Our target is a putative spliceosomal U5 snRNP-specific protein from Trypanosoma, possibly just one domain of it.

Target sequence: MTELTRLHSAWDVDRHIVLEGEKLVLIRFSHYGEATEQEEDMAHTLSTRQIDEVLVALAPKVRKYCTIYVVSTLEVPEFNVMYELGHSREPFAVMFFYRNAHIRVDVGTGNNNKINFVVSEDELLSIADAAYRAGRSGKTIAYSEKKFTTAAVRR

Starting nanobody, numbered sequentially along the chain: QVKLQESGGGLVQPGGSLRLSCASSVPFGRNILLGWYRQAPGKQRELVAGINSSGRTYYADSVKGRFTISRDDAKNTVFLQMNSLTTEDTAVYYCNAYDDSPDYVKVYWGQGTQVTVSS

Here is the predicted structure of the unmutated complex.
Amino acid sequence: MTELTRLHSAWDVDRHIVLEGEKLVLIRFSHYGEATEQEEDMAHTLSTRQIDEVLVALAPKVRKYCTIYVVSTLEVPEFNVMYELGHSREPFAVMFFYRNAHIRVDVGTGNNNKINFVVSEDELLSIADAAYRAGRSGKTIAYSEKKFTTAAVRR
Amino acid sequence: QVKLQESGGGLVQPGGSLRLSCASSVPFGRNILLGWYRQAPGKQRELVAGINSSGRTYYADSVKGRFTISRDDAKNTVFLQMNSLTTEDTAVYYCNAYDDSPDYVKVYWGQGTQVTVSS
């Protein structure tokens, strides 16, 4: 049984980013996740579900070098301004951290700060591998061999 | 542990219909999003339809108007009615449950049922 651990406070988020000295920390932020009352939010809830399904499948494959957490931007709003999270147009954001540094990943979209569109398990594995290698080399930006068009490009 | 079991797949001619069922070994939770995914050979698995605990539904553009998802919580079952089938609908169809609890996100998959649309 693979599950994604939810963090409940800015303190918990910071603690896991700061104290993890060995592994890449992957955090999925979302404004959507549980059952929603609004119809327009259903598509965004399903997108969060889709990336979480990818993350659940990914977790056992990256266990040795990456740990994965999920965070509600409603429950934990403290990072929303800094990382531009919690917008109604953005279903989720996947971000990477290594030894207390935010690792950006260039995937060809122009937004290196986060992955906010659904990708396959193999695609996310490639991105996480790149982020981990960059962090281990003392860098804060990684370059993905795979290039993408985001849902934001579509709108 | 929740186990999901799909049934109702098979071979059907273009224009035909099938009804898929997915039974759970235990009752679904209150904050559960149910869905059907499909994966054609050589393609990525894609979300086809979803239904939340309040009965709201979502459909991929490729199936909207032809497919209907529904749930029967008393029978712990989710259904996919597929009408006006085309060869592009040929895939393995997977039942999925997404449980967004306060402390964890959990995801459950069925083993899949084959749908083949062919003359």

All the structures and binding effects we discuss are predicted by computation, and none has been measured in a laboratory.

We begin with R56K + Y98F, which ranks far lower than the starting design, our baseline. In the nanobody's CDR2, R56 forms a salt bridge with the target's E39. In CDR3, Y98 lies against R49 and D52 of a target helix and hydrogen-bonds to D52. Lysine keeps the charge and phenylalanine keeps the ring, so both replacements look conservative. Yet the variant cannot be placed on the target with confidence, and this pair alone cannot tell us which is responsible.

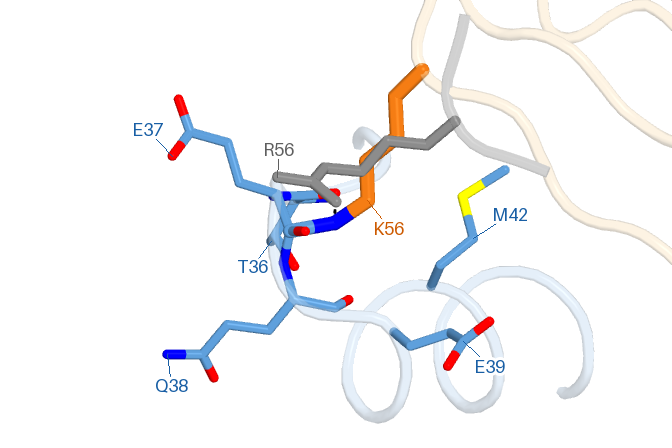
R56K near target residues E37, Q38 and E39, with the old side chain in gray, the new one in orange and the target's residues in blue. Here and below, any dashes link polar atoms that lie close in one sampled model; the text goes by what most predictions agree on, which may be fewer bonds.

Y98F on its own is also a large predicted loss, so it needs no help from the lysine. The only thing removed is the tyrosine hydroxyl, and again no reliable pose emerges. We can infer that the hydrogen bond to the target's D52 matters, and that a purely hydrophobic ring is a poor partner for that carboxylate.

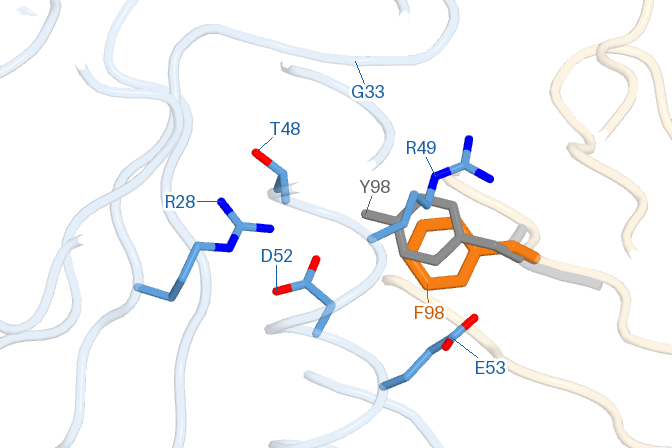
Y98F beside target residues R49 and D52.

Further along CDR3, V105N gives a poorer predicted binder. The baseline valine pairs its backbone with that of L4, in a target strand, while its side chain rests against D52. Asparagine could in principle make the same backbone bond, but the variant's position on the target is uncertain. Valine favors an extended backbone, and the polar replacement may support this pairing less well.

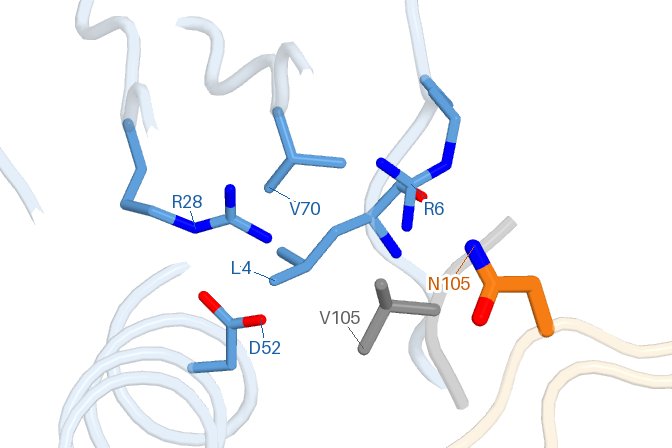
V105N, laid onto the baseline's pose, near target residues L4 and D52.

With Y58D + D100T, the ranking is essentially unchanged. In CDR2, Y58 had leaned on the target's L46, and the aspartate meets M42 instead. In CDR3, D100 gives up its salt bridge to the target's R6, while the threonine touches G33 and hydrogen-bonds to its backbone. Elsewhere, the binder's N31 picks up the target's A35, but hydrogen bonds to the target's R49 and E53 disappear. Gains and losses may simply cancel, and we keep the baseline.

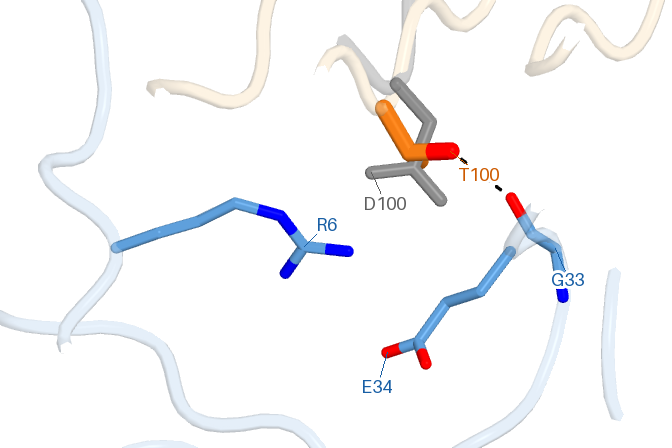
D100T with target residues R6, G33 and E34.

Next comes L33P + Y98S, and it ranks lower. The leucine, in CDR1, had been nestled against the target's L46 and R49. Proline restricts the backbone there, while serine at binder position 98 has no ring to lay against R49 and is probably too short to reach D52 as tyrosine does. Either could be costly, and without a dependable pose we cannot divide the blame.

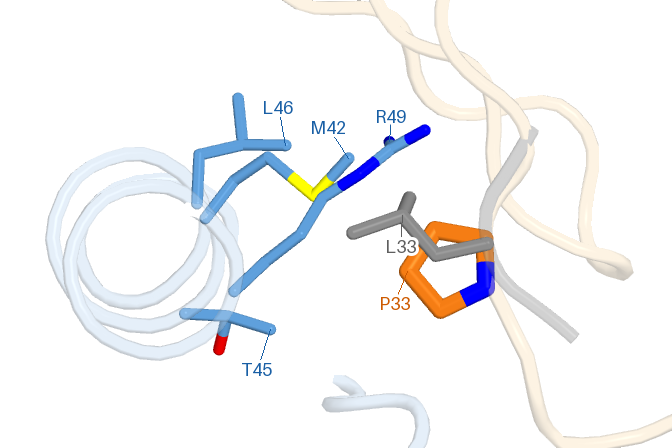
L33P, laid onto the baseline's pose, near target residues L46 and R49.

For N96Y, we see a large predicted loss. This asparagine, at the base of CDR3, hydrogen-bonds to both R49 and E53 on the target helix. Its small amide can donate and accept, which suits neighbors of opposite charge. Tyrosine is much bulkier and plausibly cannot fit the same space, although the prediction is too unsure of the pose to show us a clash.

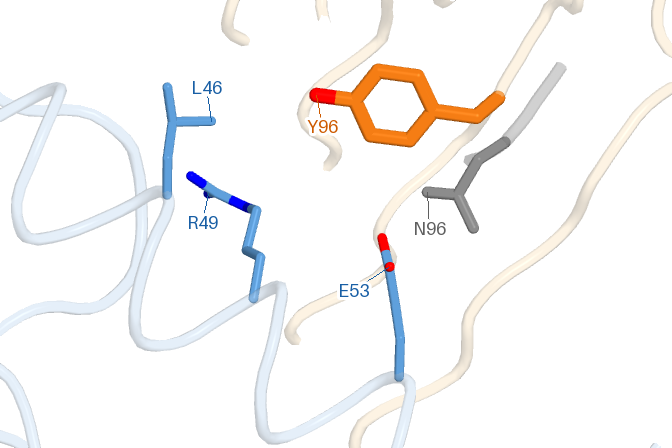
N96Y among target residues L46, R49 and E53.

Y98H is a poorer predicted binder than the baseline, again with no trustworthy placement. Histidine offers both a ring and hydrogen-bonding groups, which might explain why the drop is smaller than with phenylalanine. But it is shorter than tyrosine. The likely lesson is that this site needs a ring against the target's R49 together with a donor that extends all the way to D52.

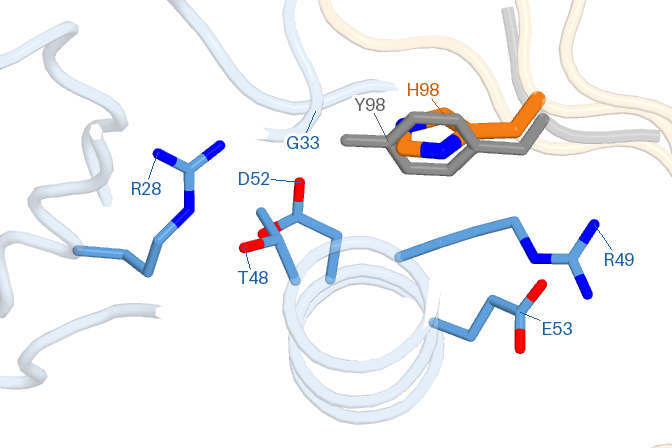
Y98H beside target residues R49 and D52.

Now take V107Y, which ranks much lower. The CDR3 valine sits against E53 and V56 on the target helix, where a compact hydrophobic group can meet the target's valine and the carbon stem of the glutamate. With tyrosine, the complex is no longer confidently modelled. Presumably there is too little room for the ring.

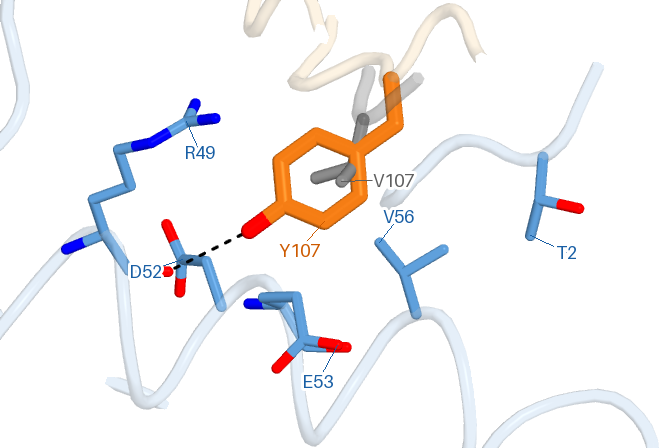
V107Y near target residues E53 and V56.

L33V + Y104A brings a predicted gain. Both side chains get smaller. In CDR1, the leucine's packing on the target's L46 and R49 gives way to valine's light touch on M42 and R49. In CDR3, alanine still meets the target's E3, as the tyrosine did. Elsewhere, the binder's S101 gains a backbone hydrogen bond to the target's R6, and the binder's R56 loses its salt bridge to E39. Less bulk may let the loops settle differently, but we cannot credit either replacement alone. Both go into the new baseline.

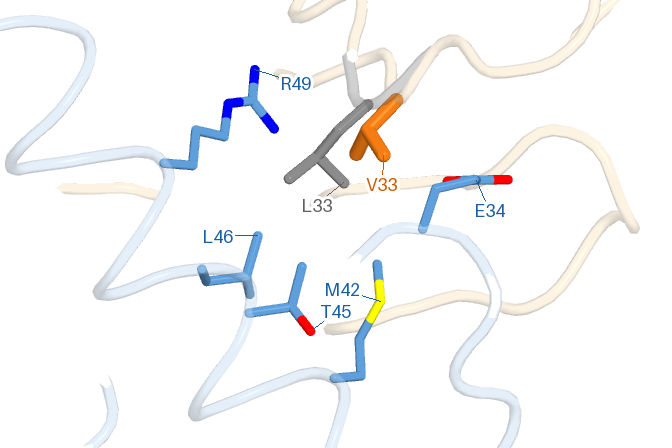
L33V near target residues M42, L46 and R49.

On that background, K106Y ranks higher. Lysine and tyrosine at this CDR3 position both lie against E3 in the target's strand, so the contacts do not explain the improvement. You might expect lysine to suit a glutamate, but it was making no salt bridge. Perhaps the ring offers a broader packing surface, or favors the extended backbone. We carry Y106 forward.

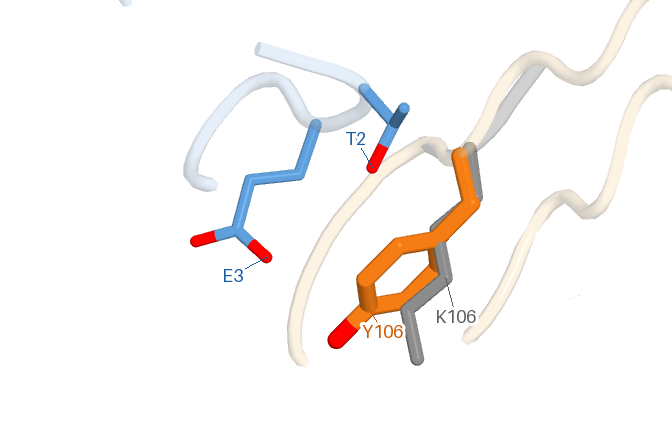
K106Y beside target residues T2 and E3.

P102N + D103W comes out as a poorer predicted binder. These neighbors in CDR3 hold the target through their main chain, with position 102 hydrogen-bonding to H8 and position 103 to the backbone of R6. Both bonds survive, so the contacts leave the result unexplained. Losing proline's rigidity could matter, as could adding a large tryptophan that finds no new partner.

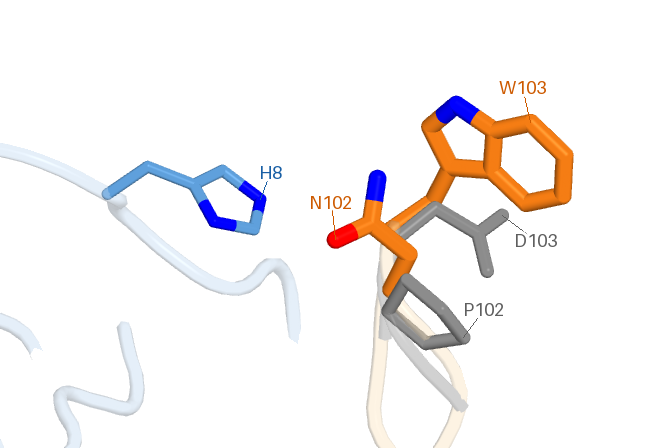
P102N + D103W near target residue H8.

The pair N96H + A104I produces a large predicted loss and no convincing pose. In the baseline, the binder's N96 bonds to the target's R49 and E53, while its A104 just grazes the target from E3 to R6. Histidine, like tyrosine earlier, puts a ring where a small amide had been, and isoleucine adds a branched group beside the paired backbones. Crowding at either site is plausible, but this variant does not separate them.

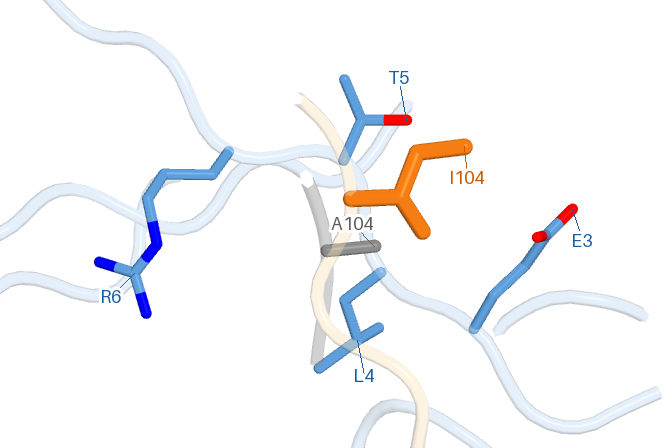
A104I alongside target residues E3 to R6.

R56S + A104T ranks far lower, and here we do have a pose to inspect. In the current baseline, the binder's R56 reaches the target's E37 and Q38, packing against them and hydrogen-bonding to their backbone. Serine loses all this and only brushes M42. Meanwhile the threonine rests on the target's E3, and the binder's D103 gains a hydrogen bond to H8. Losing the arginine's reach is a reasonable explanation, though branching at binder position 104 could also contribute.

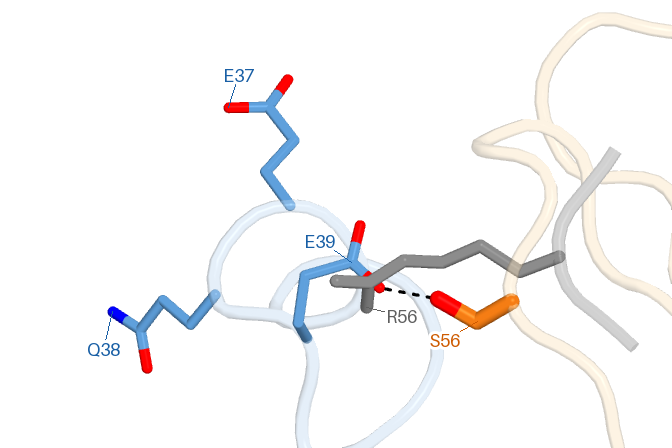
R56S near target residues E37, Q38 and E39.

With R56N + Y106P, the predicted loss is again large, and the binding mode is unresolved. Asparagine is probably too short to keep the arginine's bonds to the target's E37 and Q38. Proline removes the ring that lay on the target's E3, and it constrains the backbone right beside the binder's pairing residue V105. Every replacement of R56 so far has had a companion, so its own importance remains uncertain.

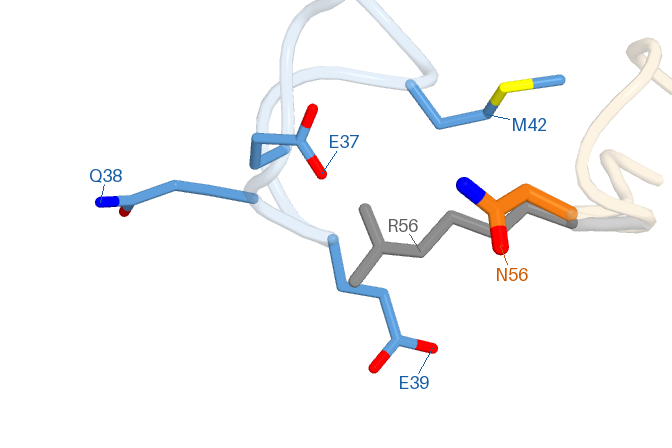
R56N, laid onto the baseline's pose, near target residues E37, Q38 and E39.

V105H is a much poorer predicted binder. In the baseline, this valine packs against the target's L4 and D52 as well as bonding to the L4 backbone. Histidine, like asparagine before it, leaves us without a credible pose. Both are more polar and lack valine's branching next to the backbone, which suggests that this spot between the target's strand and helix prefers a compact, hydrophobic strand former.

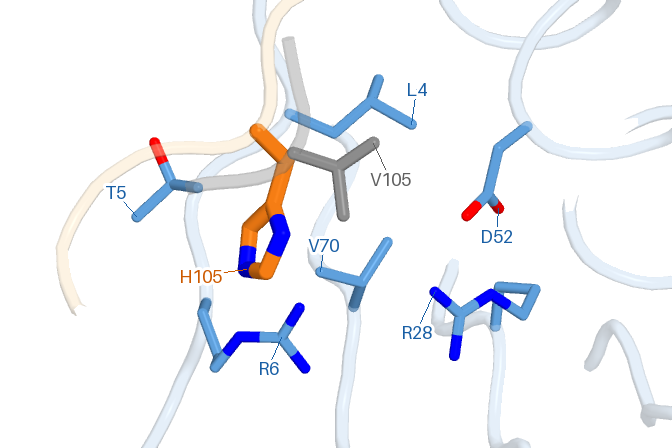
V105H, laid onto the baseline's pose, near target residues L4 and D52.

Y58L + S101G ranks far higher than the baseline. In CDR2, tyrosine had touched the target's M42 and L46, and leucine keeps both while also reaching A43. An aliphatic side chain seems well matched to this hydrophobic face of the helix. In CDR3, glycine retains serine's backbone hydrogen bond to the target's R6 and may let the loop turn more easily. The binder's D103 gains a hydrogen bond to H8, while its N96 loses one to R49. The gain belongs to the pair, and we keep both.

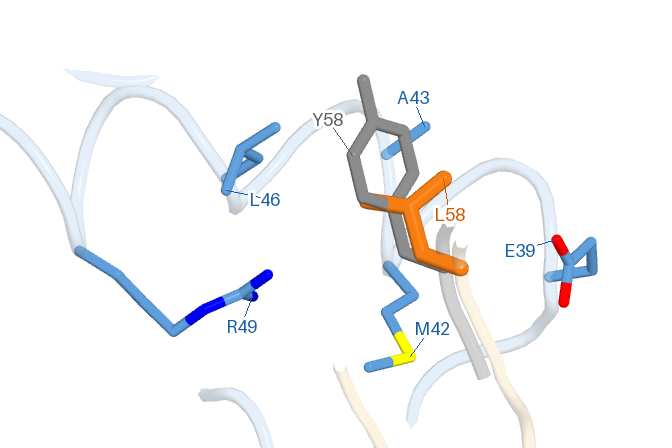
Y58L against target residues M42, A43 and L46.

That gives us the best design overall, carrying L33V + Y58L + S101G + Y104A + K106Y. It ranks far higher than the start, and its interface is predicted with confidence.

Final sequence: QVKLQESGGGLVQPGGSLRLSCASSVPFGRNIVLGWYRQAPGKQRELVAGINSSGRTLYADSVKGRFTISRDDAKNTVFLQMNSLTTEDTAVYYCNAYDDGPDAVYVYWGQGTQVTVSS

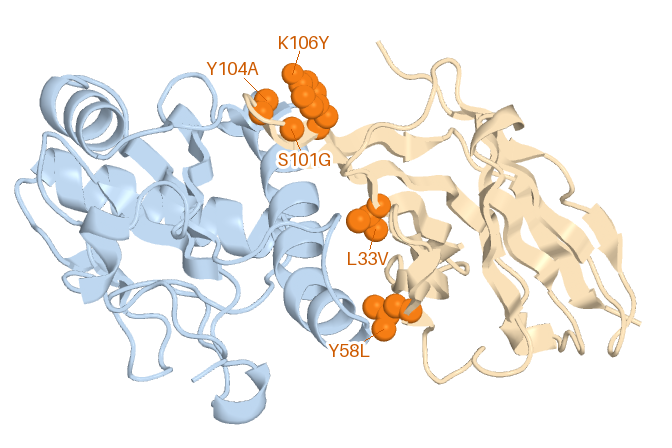
The whole final complex, with the target in pale blue, the binder in pale orange and the side chains that differ from the start as orange spheres.

So what does this target want from a binder? The predictions favor a CDR3 that runs along the target's N-terminal stretch, with the backbones of binder residues 103, 105 and 107 bonding to those of R6, L4 and T2. They favor valines at binder positions 105 and 107, facing the helix, and tyrosine at 106 over the target's E3. The best design also has glycine at 101, proline at 102 and alanine at 104, though none was tested in isolation.

On the charged part of the target helix, the predictions favor tyrosine at binder position 98, with its ring on R49 and its hydroxyl on D52, while the framework residues Y37 and W109 meet E53. On the hydrophobic part, around the target's M42, A43 and L46, they favor moderate aliphatic side chains, with leucine at binder position 58 and valine at 33, each introduced as part of a pair.

What the predictions disfavor is removing the hydroxyl or shortening the side chain at binder position 98, putting rings at 96 or 107, and placing polar residues such as asparagine or histidine at 105. More tentatively, they argue against replacing the binder's R56, or adding branched side chains at 104 or proline at 106.